# Designing a minibinder against a TfoX family protein

A tyrosine on a short helix marks this site on the target, a TfoX family protein from Alphaproteobacteria. Nearby lie acidic residues, a longer helix and strands bearing nonpolar side chains. The 76-residue binder has two helices and two strands. Every structure and outcome here is computed, and no binding has been measured.

Target: MLEPLEGASIRRMFGGAGVFCHGVMIALIADERLYFKVDDGNRPDFEAEDCEQFTYSAKNGKRALMSYYTAPDFLYDEPEEMADWARKALDAALRANAQKTKSLKKKN

Starting binder: QEEYRFTLSAEKPSPEFLRLLRELHRSALRRLRRRKGKGSSKARILLLIEIVIIALAISFAKQGTPFKFTASFSAQ

Folding the sequences together gives this model.
Amino acid sequence: MLEPLEGASIRRMFGGAGVFCHGVMIALIADERLYFKVDDGNRPDFEAEDCEQFTYSAKNGKRALMSYYTAPDFLYDEPEEMADWARKALDAALRANAQKTKSLKKKN
Amino acid sequence: QEEYRFTLSAEKPSPEFLRLLRELHRSALRRLRRRKGKGSSKARILLLIEIVIIALAISFAKQGTPFKFTASFSAQ
């Protein structure tokens, strides 16, 4: 079972922050970088810009990955694009949450 | 330590509210650019949070849909 990192764990490890909408984390900030939630619906945008995936070092020495990618630099000069990419991150987070909720209901 | 929480919400976003959001977003981006390579990392993190929250609010206000956003940041 994969557990998502909570905002408190991110702050403890990296001094970062979580951005939540409708109870789901749509973005995180770590090492002064903004990362957006990504799934198959918006991954091509991030791949086209060669965005880096968020990683951290787990206690066992292995690197752990999360489905968050850096926001490309051009968004900071394009407010309407930033709004669009943030909305797509929300959609990705909502899809992930809906899948999680559906799976929990099936356990019985 | 001190925890910062940011909440931005609207039940009936108006065209005037959208114009205000766009102006606030541009102002935050200008402040972020002015602080590049300067100031504390905490101030830059708070600006990034503000930018994302306002960006989401713009996206929802353009559609006339209600929204509520929350972010948190711990100060040390």

Each mutant makes one substitution in the current lead, the best design so far.

## Strand 2 and the middle of helix 2

Problem. Binder S72, on strand 2, has no stable contact with the target. Is S72->I predicted to favour or disfavour binding?

Solution. It does neither. Isoleucine only grazes target I10, probably burying too little surface to matter. Binder R33 also gains a hydrogen bond to the backbone of target Y76.

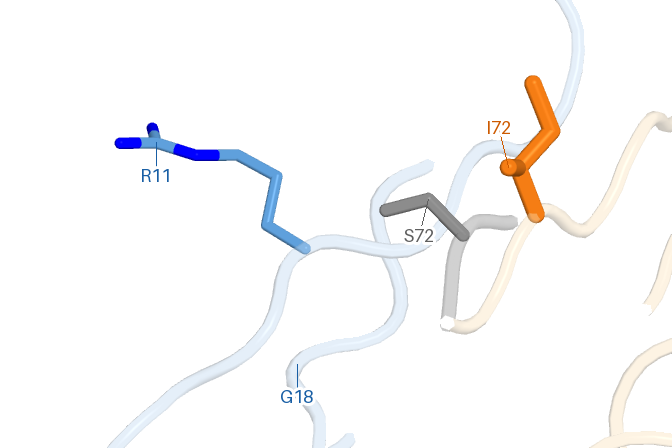
S72->I near target R11 and G18, with the old side chain gray, the new one orange and target residues blue. Only one of the repeated predictions is pictured each time, with dashes for its possible hydrogen bonds; the text counts only contacts that most of the models share.

Problem. Binder A55, on helix 2, rests against target M82. Does A55->M improve complementarity?

Solution. No, predicted binding worsens, and the starting design remains the current lead. Methionine still meets M82, and binder K62 now packs against target E80. No lost contact explains the result, but a long side chain may crowd a spot where the helices sit close.

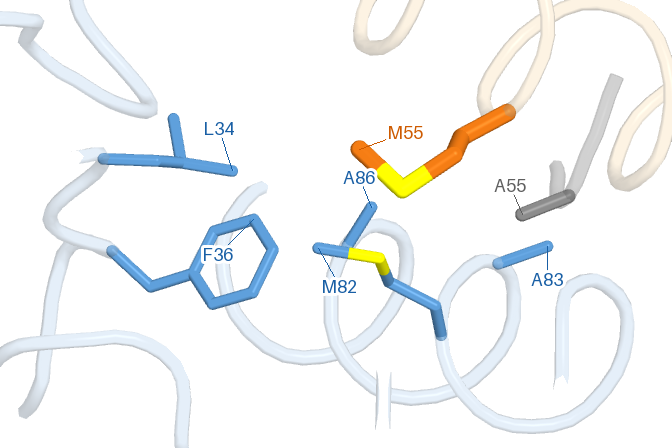
A55->M among target L34, F36, M82, A83 and A86.

## Helix 1 and the target's tyrosine

Problem. Binder L29, on helix 1, packs against target Y76. Is L29->V an upgrade for binding?

Solution. Yes, it is a predicted upgrade and becomes the current lead. Valine keeps the Y76 contact, while binder H25 now packs against Y76 and binder R22 and R26 against target P79. The shorter side chain plausibly lets the helix settle closer.

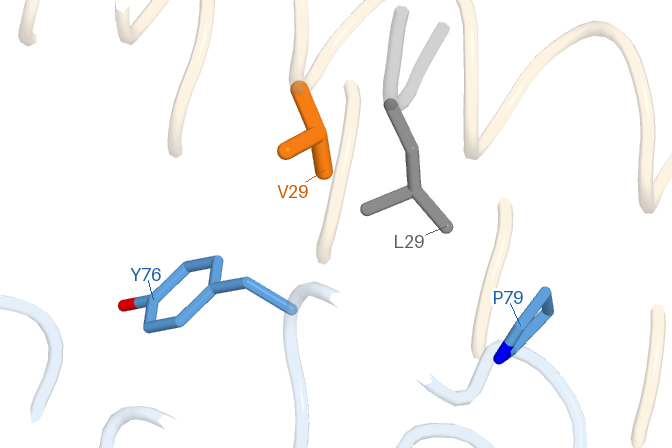
L29->V beside target Y76 and P79.

Problem. Binder H25, on helix 1, touches target Y76, P79 and M82 and hydrogen-bonds to the Y76 backbone. Does H25->F favour or disfavour binding?

Solution. Neither, according to the prediction. Phenylalanine keeps the packing but cannot make the hydrogen bond. Binder L56 and S59 gain contacts with target A86 and A83, respectively, perhaps offsetting that loss.

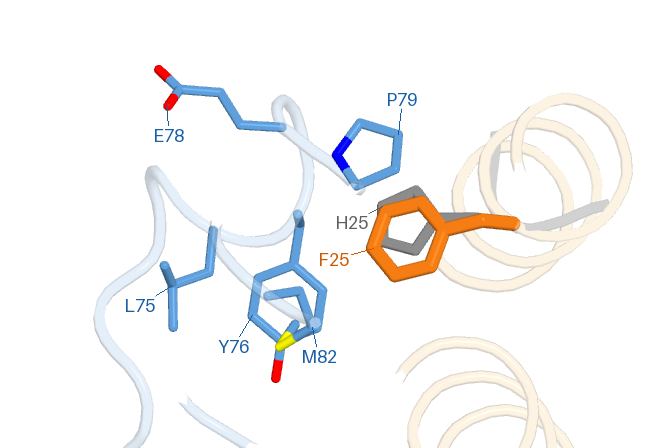
H25->F with target L75, Y76, E78, P79 and M82.

## The strands and their neighbouring helices

Problem. Binder Y4, on strand 1, makes no lasting target contact. Does Y4->F improve the fit?

Solution. No, predicted binding is essentially unchanged. Phenylalanine also stays clear of the target, so the missing hydroxyl presumably has no role at the interface.

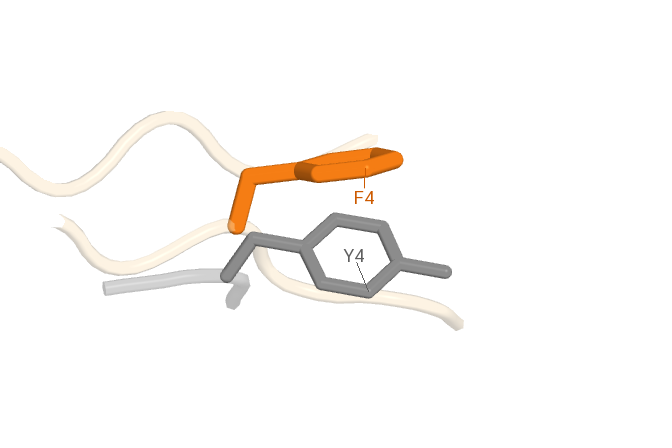
Y4->F, with no target residue close enough to draw.

Problem. Binder L32, on helix 1, leans on target Y76. Is L32->W an upgrade?

Solution. No, it is a predicted sideways move. Tryptophan touches the same tyrosine and finds no further partner, which suggests that its extra surface goes unused.

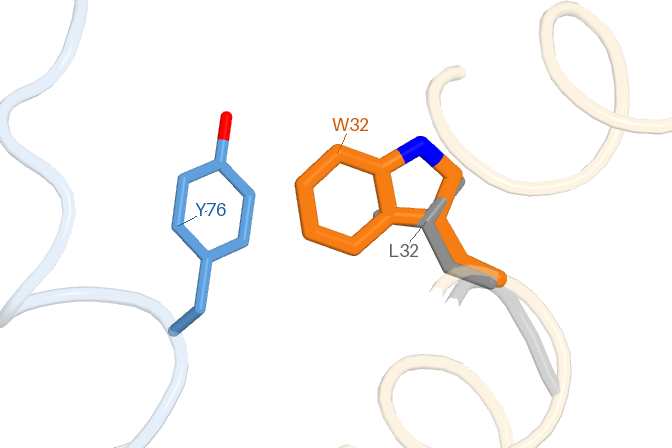
L32->W beside target Y76.

Problem. Binder F60, on helix 2, packs against target H22 and L90. Does F60->N favour or disfavour binding?

Solution. It has little predicted effect. Asparagine holds neither contact, and binder F69 leaves target A8, while binder L56 gains target A86. The ring appears dispensable, though the contacts do not show why.

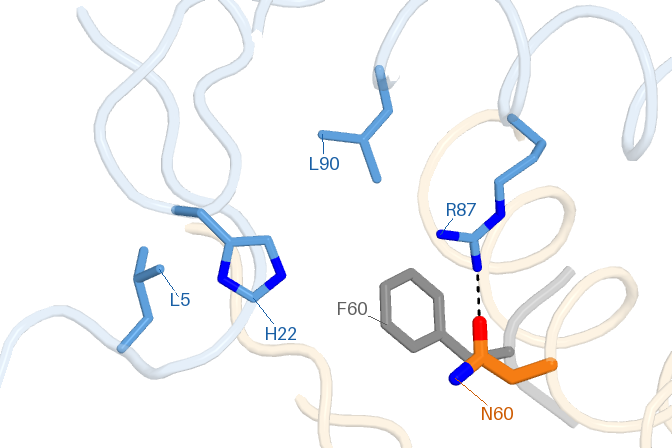
F60->N with target L5, H22, R87 and L90.

Problem. Binder R26, on helix 1, lies against target P79. Does R26->I improve complementarity?

Solution. No, modelled binding stays about level. Isoleucine only brushes P79, so neither the charge nor this contact seems essential.

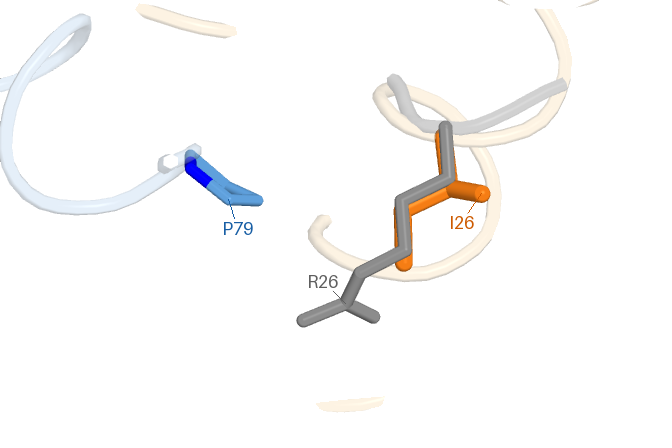
R26->I beside target P79.

Problem. Binder F73, on strand 2, touches target I10. Is F73->I an upgrade?

Solution. No, the two are predicted to bind similarly. Isoleucine keeps I10 and adds target R12. Either nonpolar shape apparently serves here.

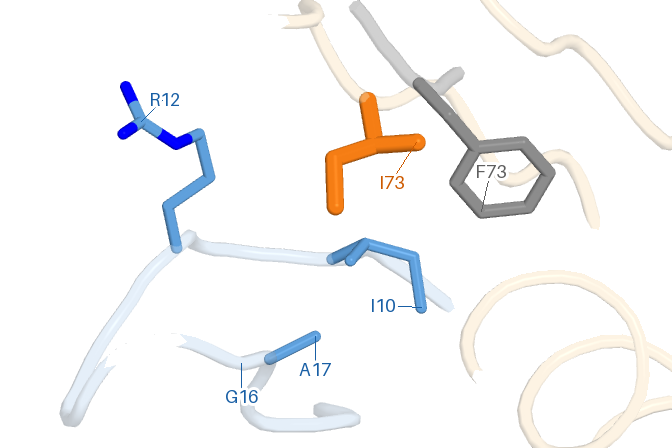
F73->I with target I10, R12, G16 and A17.

## Along helix 2

Problem. Binder I49 packs against target I10 and I29. Does I49->Y favour or disfavour binding?

Solution. Neither, in the prediction. Tyrosine gives up I29, packs against target A8, S9, I10 and V19, and hydrogen-bonds to the A8 and S9 backbone. Binder R44 and T70 also gain hydrogen bonds, and binder L56 meets target A86. However, binder F60 loses target H22 and binder A71 loses I10, so gains and losses may cancel.

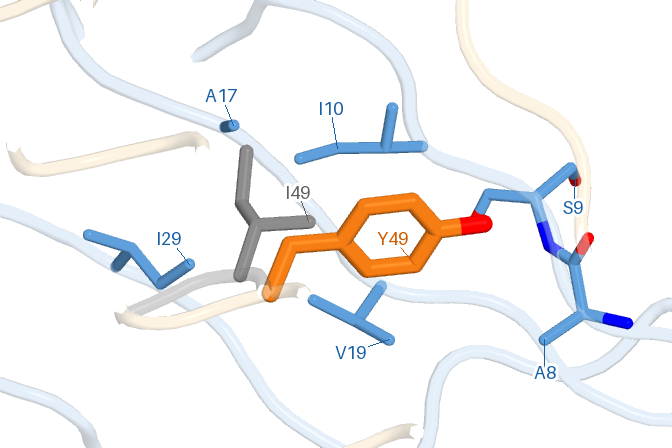
I49->Y among target A8, S9, I10, A17, V19 and I29.

Problem. Binder L56 sits against target C21 and I26. Does L56->F improve complementarity?

Solution. No, predicted binding hardly moves. The ring keeps I26 and trades C21 for target A86 and L90. Binder S59 gains target A83 while binder F60 loses target H22. The extra bulk seems merely to redistribute the packing.

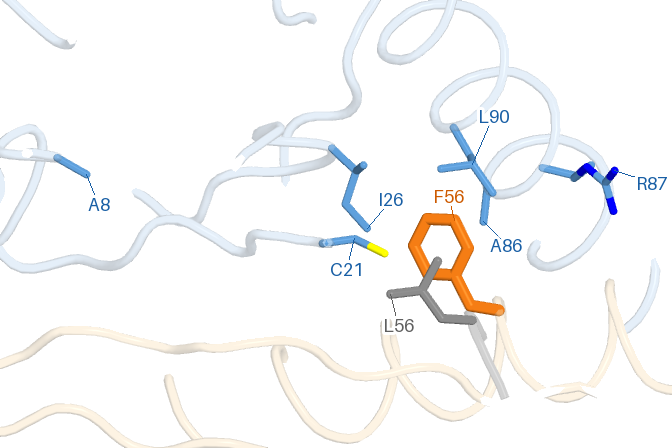
L56->F among target A8, C21, I26, A86, R87 and L90.

Problem. Binder K62 packs against target E80 and forms salt bridges with it and target D84. Is K62->R an upgrade?

Solution. Yes, it is a predicted upgrade, and this mutant becomes the current lead, carrying V29 with it. Arginine keeps those interactions and adds a hydrogen bond to the E80 backbone. The binder shifts, bringing its L56 onto target A86 and its S59 onto target A83 and R87, while losing contacts with target A8, I10 and R33. Arginine's broad guanidinium group can donate hydrogen bonds in several directions, which may anchor helix 2 better against this acidic patch.

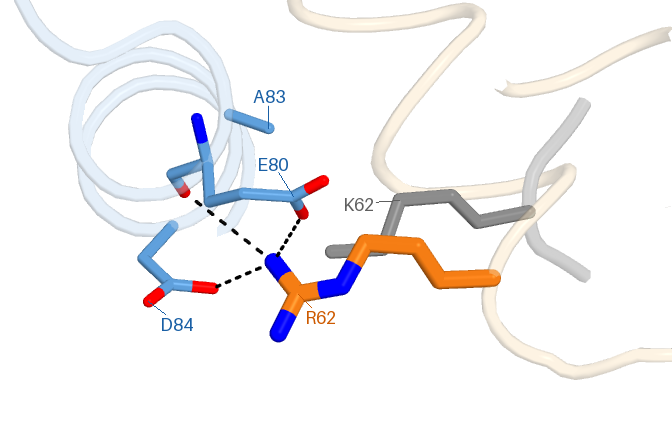
K62->R with target E80, A83 and D84.

Problem. Binder S41 touches target E32. Does S41->R favour or disfavour binding?

Solution. It is predicted to do neither. Arginine packs against E32 without forming a salt bridge. Binder R44 already pairs with that glutamate, perhaps leaving little for another positive charge to add.

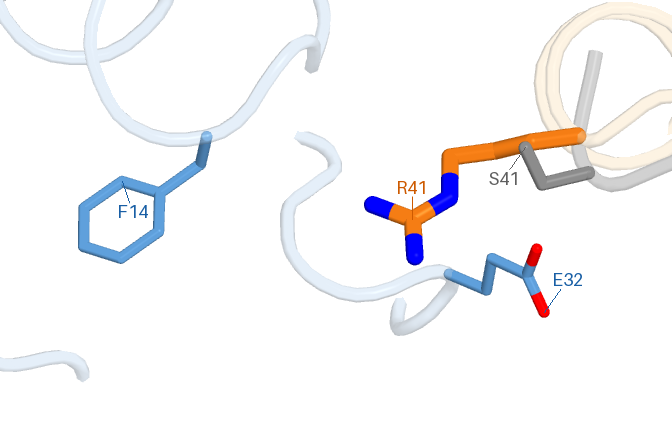
S41->R near target F14 and E32.

## Strand 2, the tail and helix 1

Problem. Binder F69, on strand 2, packs against target C21 and H22. Does F69->M improve the fit?

Solution. No, computed binding is much the same. Methionine only skims both residues, while binder I49 gains target A17. Close packing here appears optional.

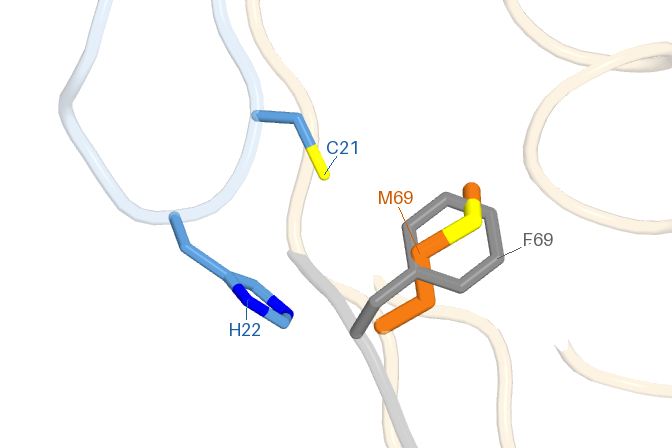
F69->M beside target C21 and H22.

Problem. Binder Q76, the C-terminal residue, just brushes target R11. Is Q76->W an upgrade?

Solution. No, it is a predicted sideways move. Tryptophan spreads over target I10, R11, G16, A17 and G18, and its backbone hydrogen-bonds to that of G16. Binder I49 gains target V19, while binder R62 stops packing against target E80. Contacts made by a flexible chain end may be worth little.

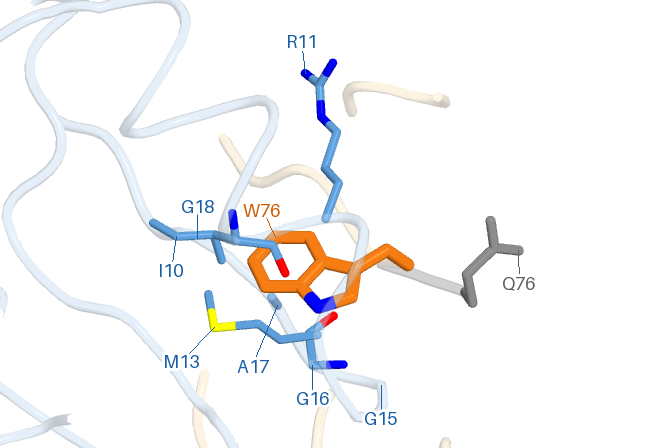
Q76->W with target I10, R11, M13, G15, G16, A17 and G18.

Problem. Binder R33, on helix 1, forms a salt bridge with target D77. Does R33->L favour or disfavour binding?

Solution. Neither, by prediction. Leucine loses the bridge and finds no lasting partner. If the pair is exposed, water competes for both charges, which could explain the small effect.

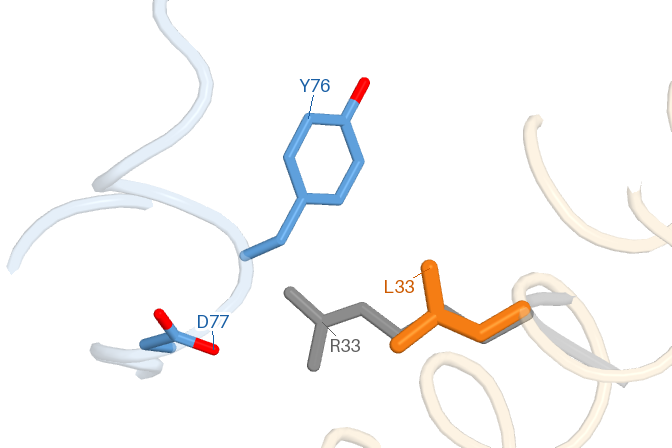
R33->L near target Y76 and D77.

## What the target wants

The best design carries L29->V and K62->R. It has a confidently modelled interface and is predicted to bind far better than the start.

Final binder: QEEYRFTLSAEKPSPEFLRLLRELHRSAVRRLRRRKGKGSSKARILLLIEIVIIALAISFARQGTPFKFTASFSAQ

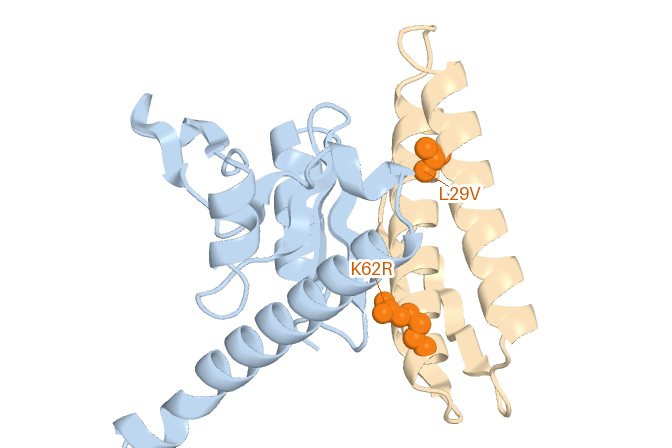
The final complex, with the target pale blue, the binder pale orange and the substituted side chains as orange spheres.

In the model, binder H25, V29, L32, L48 and I51 surround target Y76. Binder I45, I49, V52 and L56 cover a nonpolar patch including target I26, I29 and L34, and binder T70 and S72 make backbone hydrogen bonds to target H22 and F20. Of these, positions 45, 48, 51, 52 and 70 are not varied, so their preferences remain open.

The predictions favour compact valine at binder position 29, alanine over methionine at 55, and arginine at 62, facing target E80 and D84. They tolerate either ring tried at 25 and larger aromatics at 32, 49 and 56, without rewarding the change. Avoid bulk at 55 against target M82, and do not expect extra contacts at the tail or another charge near target E32 to improve predicted binding on their own.